# Changing an antibody Fv against a SelB C-terminal domain

The target is a SelB C-terminal domain-containing protein from Eubacteriales.

Target sequence: AKVLESMIGNKVEKLDDLYIMDKDIYENAKNILINYIKENKEITLGEYRDLIDSSRKNCMIILENFDRNKITKRVENKRILF

Starting Fv, numbered sequentially along each chain: VH: QVQLVQSGAEVKKPGSSVKVSCKASGGTSSRQPVSWVRQAPGQGLEWMGWIIIYYGLTNYAQKFQGRVIITADESSNTAYMELNSLKSEDTAVYYCAKASKVGLDGGVIRLVNAFDIWGQGTMVTVSS VL: DIVLTQTPLSLPVSLGDQASISCRSSQSGLKYDDTELFHWYLQKPGQSPKLLIYKVSNRASGVPDRFSGSGSGTDFTLKISRVEAEDLGVYFCSQLGPMAGLTFGAGTKLELK

The two are predicted to dock like this:
């Protein structure tokens, strides 16, 4: 197994095979998403982009990670909690 | 100017270990991978692994798993590669290399391996 | 693991010749913006390797337009339209794998006849 697995939980999150993210920023971005969906039932890419003030590309990469980790489920052009 | 400067040549006996340093200077980001690549005399290039200095996060080539340890000193922006249990076939020039640019940072880091910055190389000779 | 096969391993030329180097991958690698993360490096005698072409066809800074790269999937080619003395050396292809793991071809030595 790679040393990478031992480090991910503390400092970084692996988003996919090409991208990583600072763990604290990742957890904050996740909490923002979860809280928004709990209040509004769903979220669009555009709404998430506005909430975390990030690029459309970065938001797509992050949301796809949440789908893979069973935090969210994509329904057409929106996401709901898994 | 962005540079990678490596430690000097080493002569080692079989069974020993070697630790090569690679200092990054000139304003390059420590949040990008620094890779280690070796080249035996007259042979091709062989990727060994990378480290992101800022995080101390490593990824190793399977061939070197268990024999190579890549570490960093963030305060000096320096990466280290230690190769253990040296054999004569480990005689090679060892390079560090990295990409000079990353994309926009919005908290997301792209792992890129097109190396436009290379160290000068460190010759390690393993002989009895 | 990915294996890159370069052909030829030695390419004797006269100055002014066109040169063509092939690199074949055992499997497709990672892409960025729908373009393979596939690169070419040149190593001149006594020097570190230098990036020549990145993402299949993009010339690195300072690389003259006589160098061109092409290909997709598993088949990639580097061409030099008119070889100059400064082009002599060993050319390596490389391909990015998962978590930025990297593979190199064995090299092609471009040398005078």

Every structure and binding effect described here is a computational prediction, not a measurement.

1. The first variant combines D105Y and V108I in VH CDR-H3. Asp105 grazes target Asn58, while Val108 sits against target Leu15, Tyr19, Met21, Asn58 and Ile62. Carrying both changes, the Fv is predicted to bind about as well as the parent sequence, which is kept. VH Tyr105 rests on target Asn58 with a hydrogen bond involving the backbone. VH Ile108 keeps valine's neighbors, suggesting that this largely hydrophobic patch accepts either side chain.

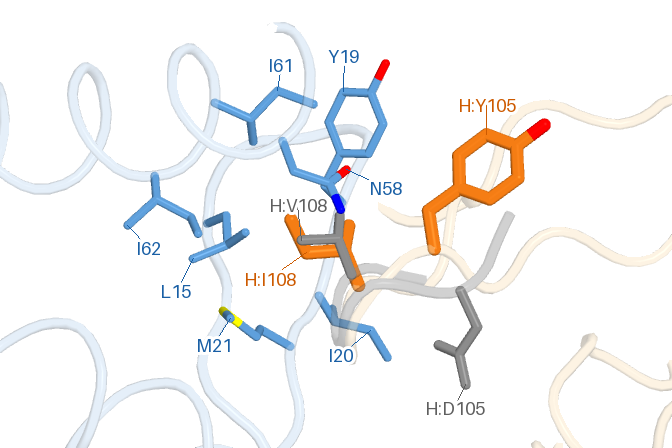
VH V108I and D105Y near target Leu15, Tyr19, Asn58 and Ile62, with old side chains gray, new ones orange and target residues blue. Only one of the repeated predictions is pictured each time, with dashes for its possible hydrogen bonds; the text counts only contacts that most of the models share.

2. VH I109V shortens a CDR-H3 residue that meets target Ile20 through packing and a backbone-to-backbone hydrogen bond. Introduced into the parent sequence, it has little predicted effect on binding and is not retained. Both contacts survive, so the extra methyl group seems dispensable.

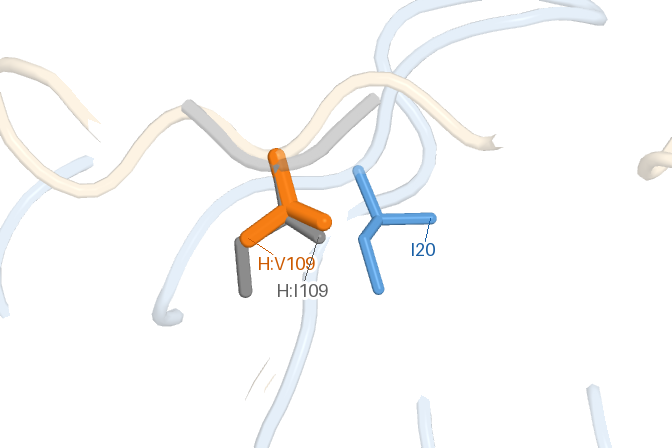
VH I109V beside target Ile20.

3. VH L57Y in CDR-H2 is paired with VL Y32T in CDR-L1. The leucine touches target Met7, and the original tyrosine contacts and hydrogen-bonds to target Lys57. For predicted binding, the pair is inconsequential, and the parent sequence stays. VH Tyr57 reaches target Ile8 and Ile20, while VL Thr32 gives up the hydrogen bond, so gains and losses may cancel.

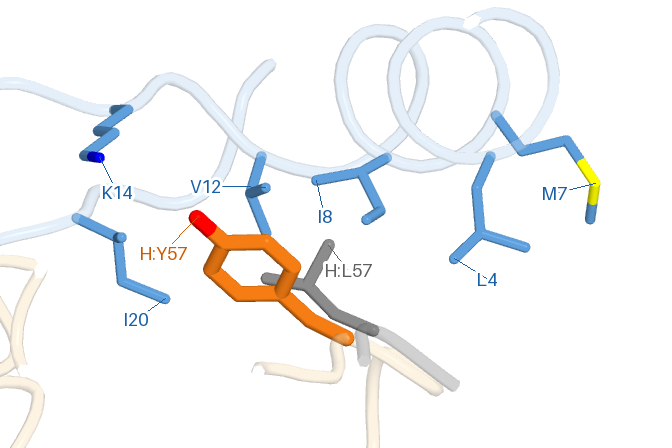
VH L57Y near target Met7, Ile8 and Ile20.

4. VL L30Y replaces a CDR-L1 leucine lying against target Asp17. With this change, modelled binding is essentially unchanged, and leucine is kept. The tyrosine hydrogen-bonds to target Asp17 and reaches target Leu18, but VL Met99 loses its backbone bond to that aspartate, perhaps offsetting the gain.

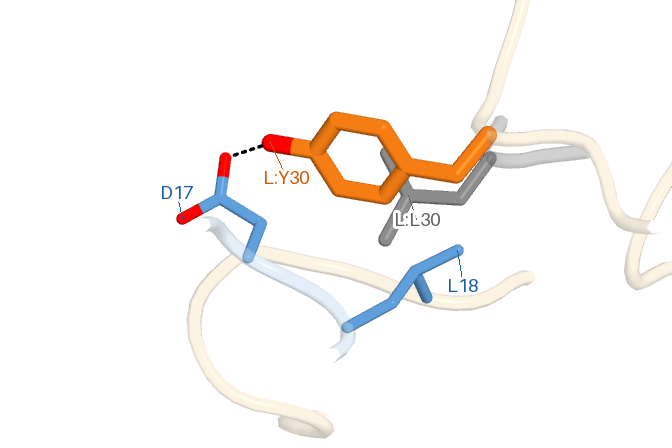
VL L30Y beside target Asp17 and Leu18.

5. VH G107V and I109F enlarge two CDR-H3 residues. Gly107 brushes target Ile20, Met21, Asp22 and Ile25, and Ile109 pairs with the backbone of target Ile20. Together, the changes greatly impair predicted binding and are discarded. The Fv cannot be placed reliably on the target, so contacts offer no explanation. Crowding by either side chain is plausible.

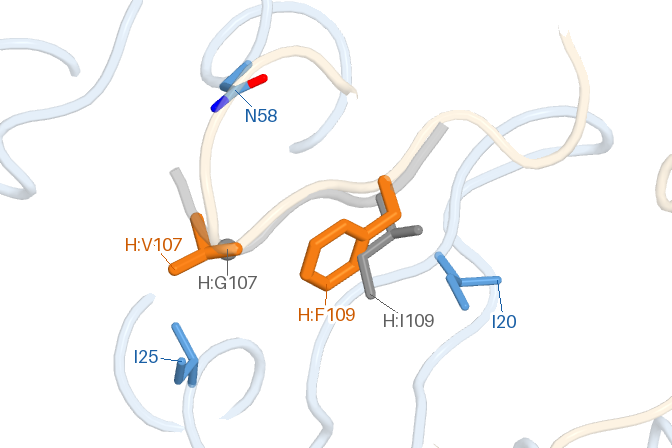
VH G107V and I109F near target Ile20, Ile25 and Asn58.

6. VH V108S and L111W also lie in CDR-H3. Val108 covers the hydrophobic patch, while Leu111 touches target Leu18 and Ile20 and pairs with the former's backbone. For computed binding, the combination is very harmful and is dropped. VH Ser108 trades all of valine's packing for a hydrogen bond to target Asn58, while VH Trp111 keeps leucine's contacts. Lost hydrophobic burial, added bulk or both could be responsible.

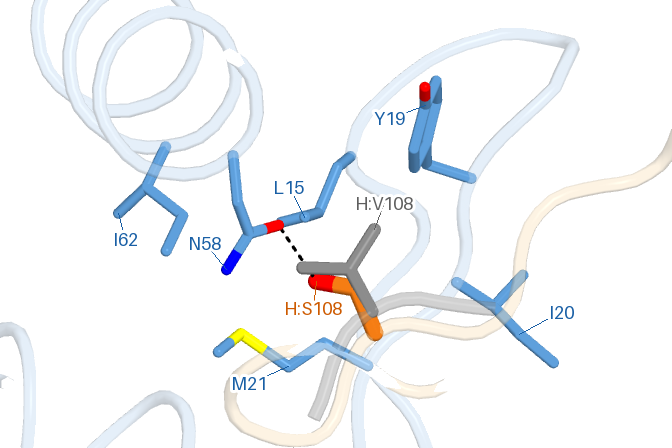
VH V108S among target Leu15, Tyr19, Met21, Asn58 and Ile62.

7. VH V108R puts a long, charged side chain where valine meets target Leu15, Tyr19 and their neighbors. Carrying it, the Fv is predicted to bind far more weakly than the parent sequence, so valine stays. No dependable bound structure emerges, but burying a charge in this patch is probably costly.

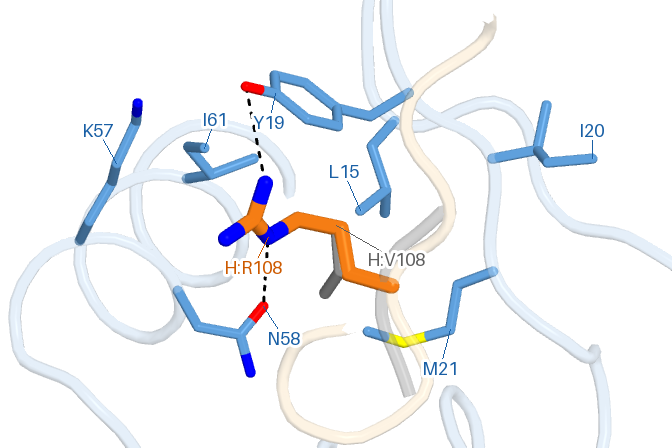
VH V108R near target Leu15, Tyr19, Lys57 and Asn58.

8. VH R110I removes a CDR-H3 arginine that leans on target Tyr19, close to the positive charge of target Lys57. In the parent sequence, the change impairs predicted binding and is rejected. Isoleucine contacts target Leu18 and Tyr19 with no charge conflict, so the contacts do not explain the loss. The site may prefer a polar group.

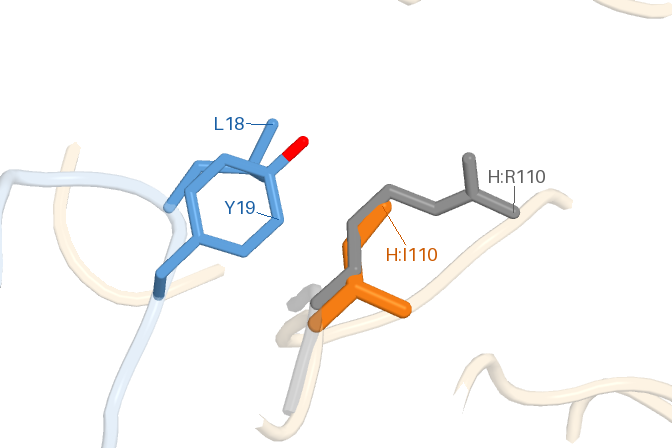
VH R110I beside target Leu18 and Tyr19.

9. VH R110Q swaps the same arginine, by target Tyr19 and Lys57, for a neutral amide. For predicted binding, the change is beneficial, and this variant becomes the parent sequence. Glutamine stays against target Tyr19, which VL Tyr32 now also contacts. It likely relieves repulsion while preserving the polarity that isoleucine lacks.

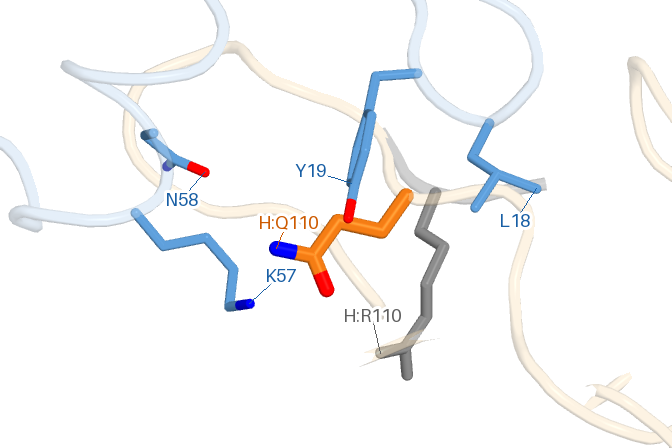
VH R110Q near target Leu18, Tyr19 and Lys57.

10. VH G106R and V108P come together in CDR-H3. Gly106 skims target Met21, Ile25, Ser54 and Asn58, and Val108 occupies the hydrophobic patch. With both changes, the Fv improves in predicted binding and becomes the parent sequence. VH Pro108 exchanges target Met21 for Ile61, while VH Arg106 makes only glancing contact with target Met21, Ile25 and Asp53. VH Asp105 loses its hydrogen bonds to target Asn58, and VH Ile109 its packing against target Ile20. Proline may stiffen the loop and arginine may attract target Asp53, but their contributions are not separated.

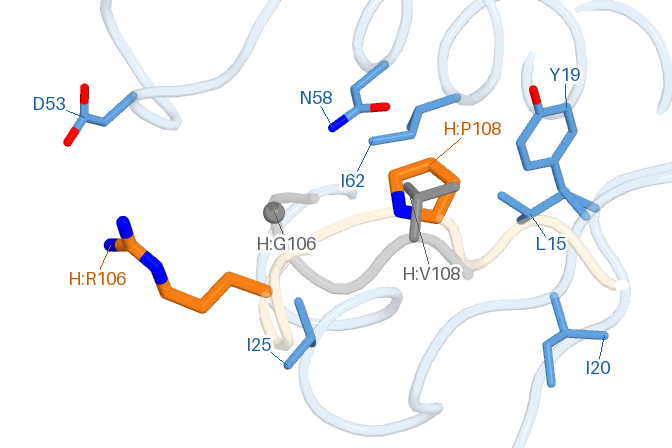
VH V108P and G106R near target Leu15, Tyr19, Ile25, Asp53 and Ile62.

11. VH Q110F replaces the glutamine, which now both touches and hydrogen-bonds to target Tyr19. Introduced here, it weakens modelled binding and is not kept. Phenylalanine lies against target Leu18 and Tyr19 but cannot form that bond. As with isoleucine, nonpolar contact seems a poor substitute for polarity.

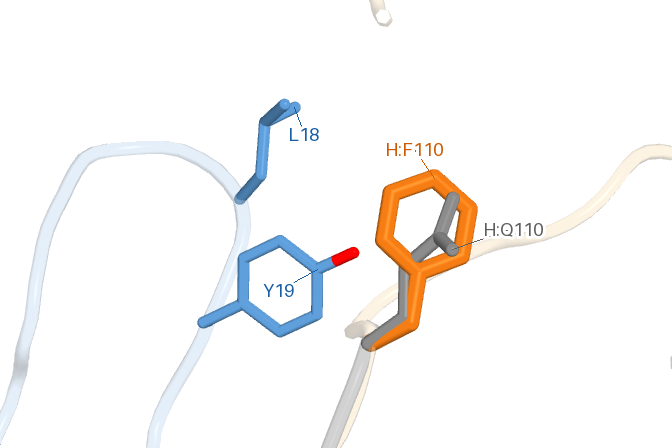
VH Q110F beside target Leu18 and Tyr19.

12. VH D105E and I109V are both conservative. Asp105 now grazes target Ile25, and Ile109 holds its backbone bond to target Ile20. For predicted binding, the pair is harmful, and the parent sequence stands. VH Glu105 finds no stable partner, while VH Val109 keeps the bond. Valine's earlier neutrality points toward glutamate as the cause, although the loop has since changed.

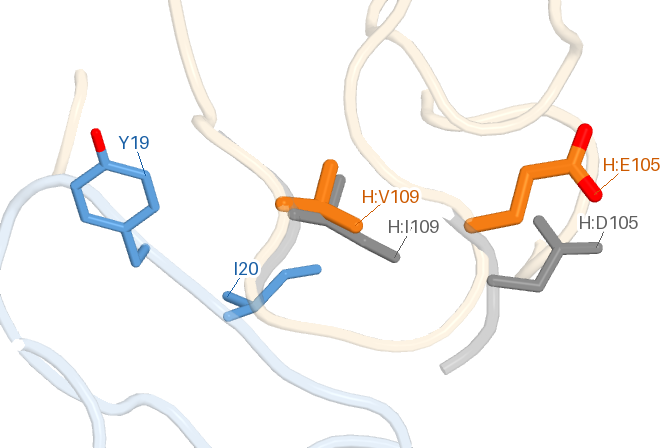
VH I109V and D105E with target Tyr19 and Ile20.

13. VH I109W places a large ring on the residue paired with target Ile20. Carrying it, the Fv is expected to bind much more weakly than the parent sequence, so isoleucine stays. The backbone bond persists, leaving the loss unexplained by contacts. Alongside the variant containing I109F, it suggests little tolerance for aromatic bulk here.

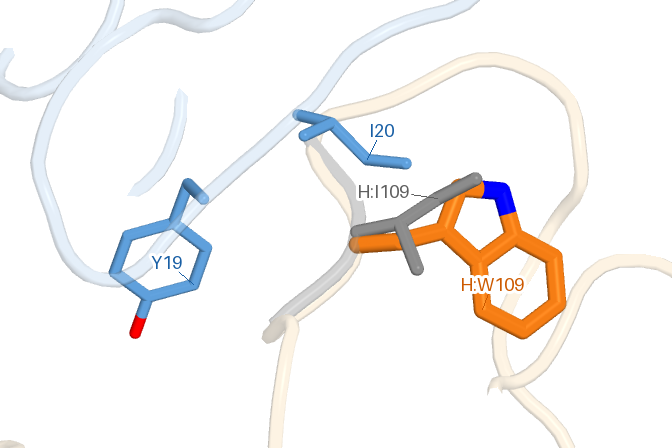
VH I109W beside target Tyr19 and Ile20.

14. VH L111F alters the leucine resting on target Leu18 and Ile20. In the parent sequence, it sharply impairs predicted binding and is discarded. Phenylalanine keeps those contacts and the backbone bond, but VL Leu96 loses target Leu18 as new contacts appear elsewhere. A ring may shift how the Fv sits, which would also fit the variant containing L111W.

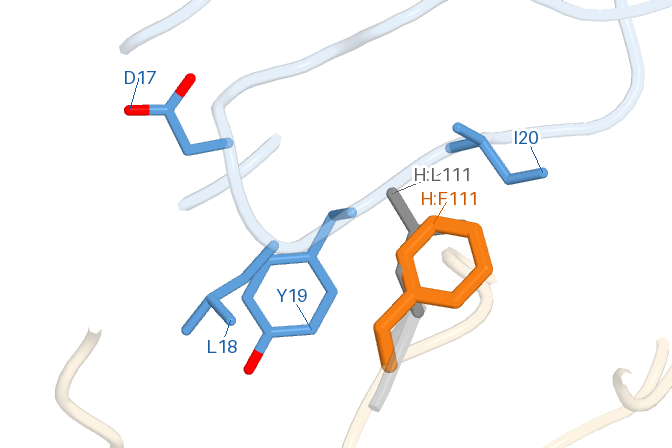
VH L111F near target Asp17, Leu18 and Ile20.

15. VH P108V is combined with VL M99G in CDR-L3. The proline contacts target Leu15, Tyr19, Asn58, Ile61 and Ile62, while the methionine now has no consistent partner. For computed binding, the pair is detrimental and is not adopted. VH Val108 regains target Met21 and loses Ile61. Nearby loop residues gain hydrogen bonds, but VL Leu96 leaves target Leu18. The result fits a benefit from proline, although glycine could also loosen CDR-L3.

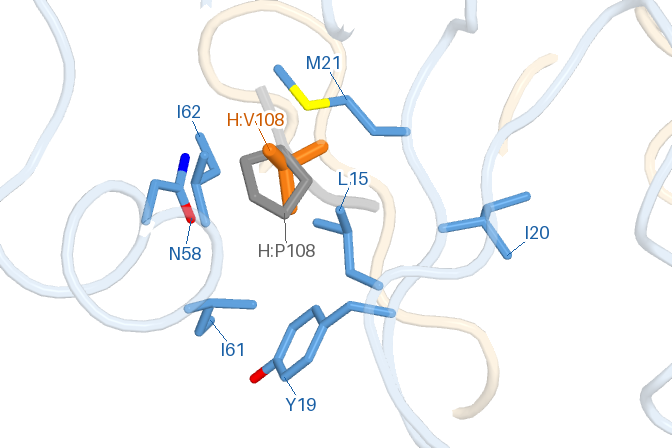
VH P108V among target Leu15, Tyr19, Met21, Ile61 and Ile62.

The best design is variant 10, carrying VH G106R, V108P and R110Q. It is predicted to bind better than the starting Fv, with moderate confidence in its modelled interface.

Final sequence: VH: QVQLVQSGAEVKKPGSSVKVSCKASGGTSSRQPVSWVRQAPGQGLEWMGWIIIYYGLTNYAQKFQGRVIITADESSNTAYMELNSLKSEDTAVYYCAKASKVGLDRGPIQLVNAFDIWGQGTMVTVSS VL: DIVLTQTPLSLPVSLGDQASISCRSSQSGLKYDDTELFHWYLQKPGQSPKLLIYKVSNRASGVPDRFSGSGSGTDFTLKISRVEAEDLGVYFCSQLGPMAGLTFGAGTKLELK

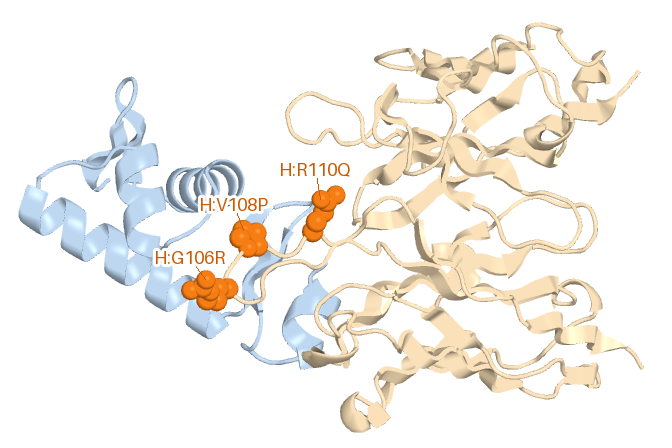
The final complex, with the target pale blue, the Fv pale orange and side chains that differ from the start as orange spheres.

The predictions favor an interface built on CDR-H3, with the backbones of VH 109 and 111 paired to target Ile20 and Leu18. Both positions suit aliphatic side chains: isoleucine, or possibly valine, at 109 and leucine at 111. VH 108 calls for a compact nonpolar residue against target Leu15, Tyr19 and Ile62, with proline faring best in company with VH Arg106. VH 110 prefers neutral, polar glutamine beside target Tyr19. Around this core, VH Tyr55 meets target Lys11, Val12 and Asp22, VL Tyr32 meets target Tyr19 and Lys57, and VL Leu30, Leu37 and Leu96 gather on target Leu18.

The predictions argue against aromatics at VH 109 and 111, hydrophobic replacements at VH 110, and arginine or probably serine at VH 108. Extra contacts alone do not ensure better predicted binding.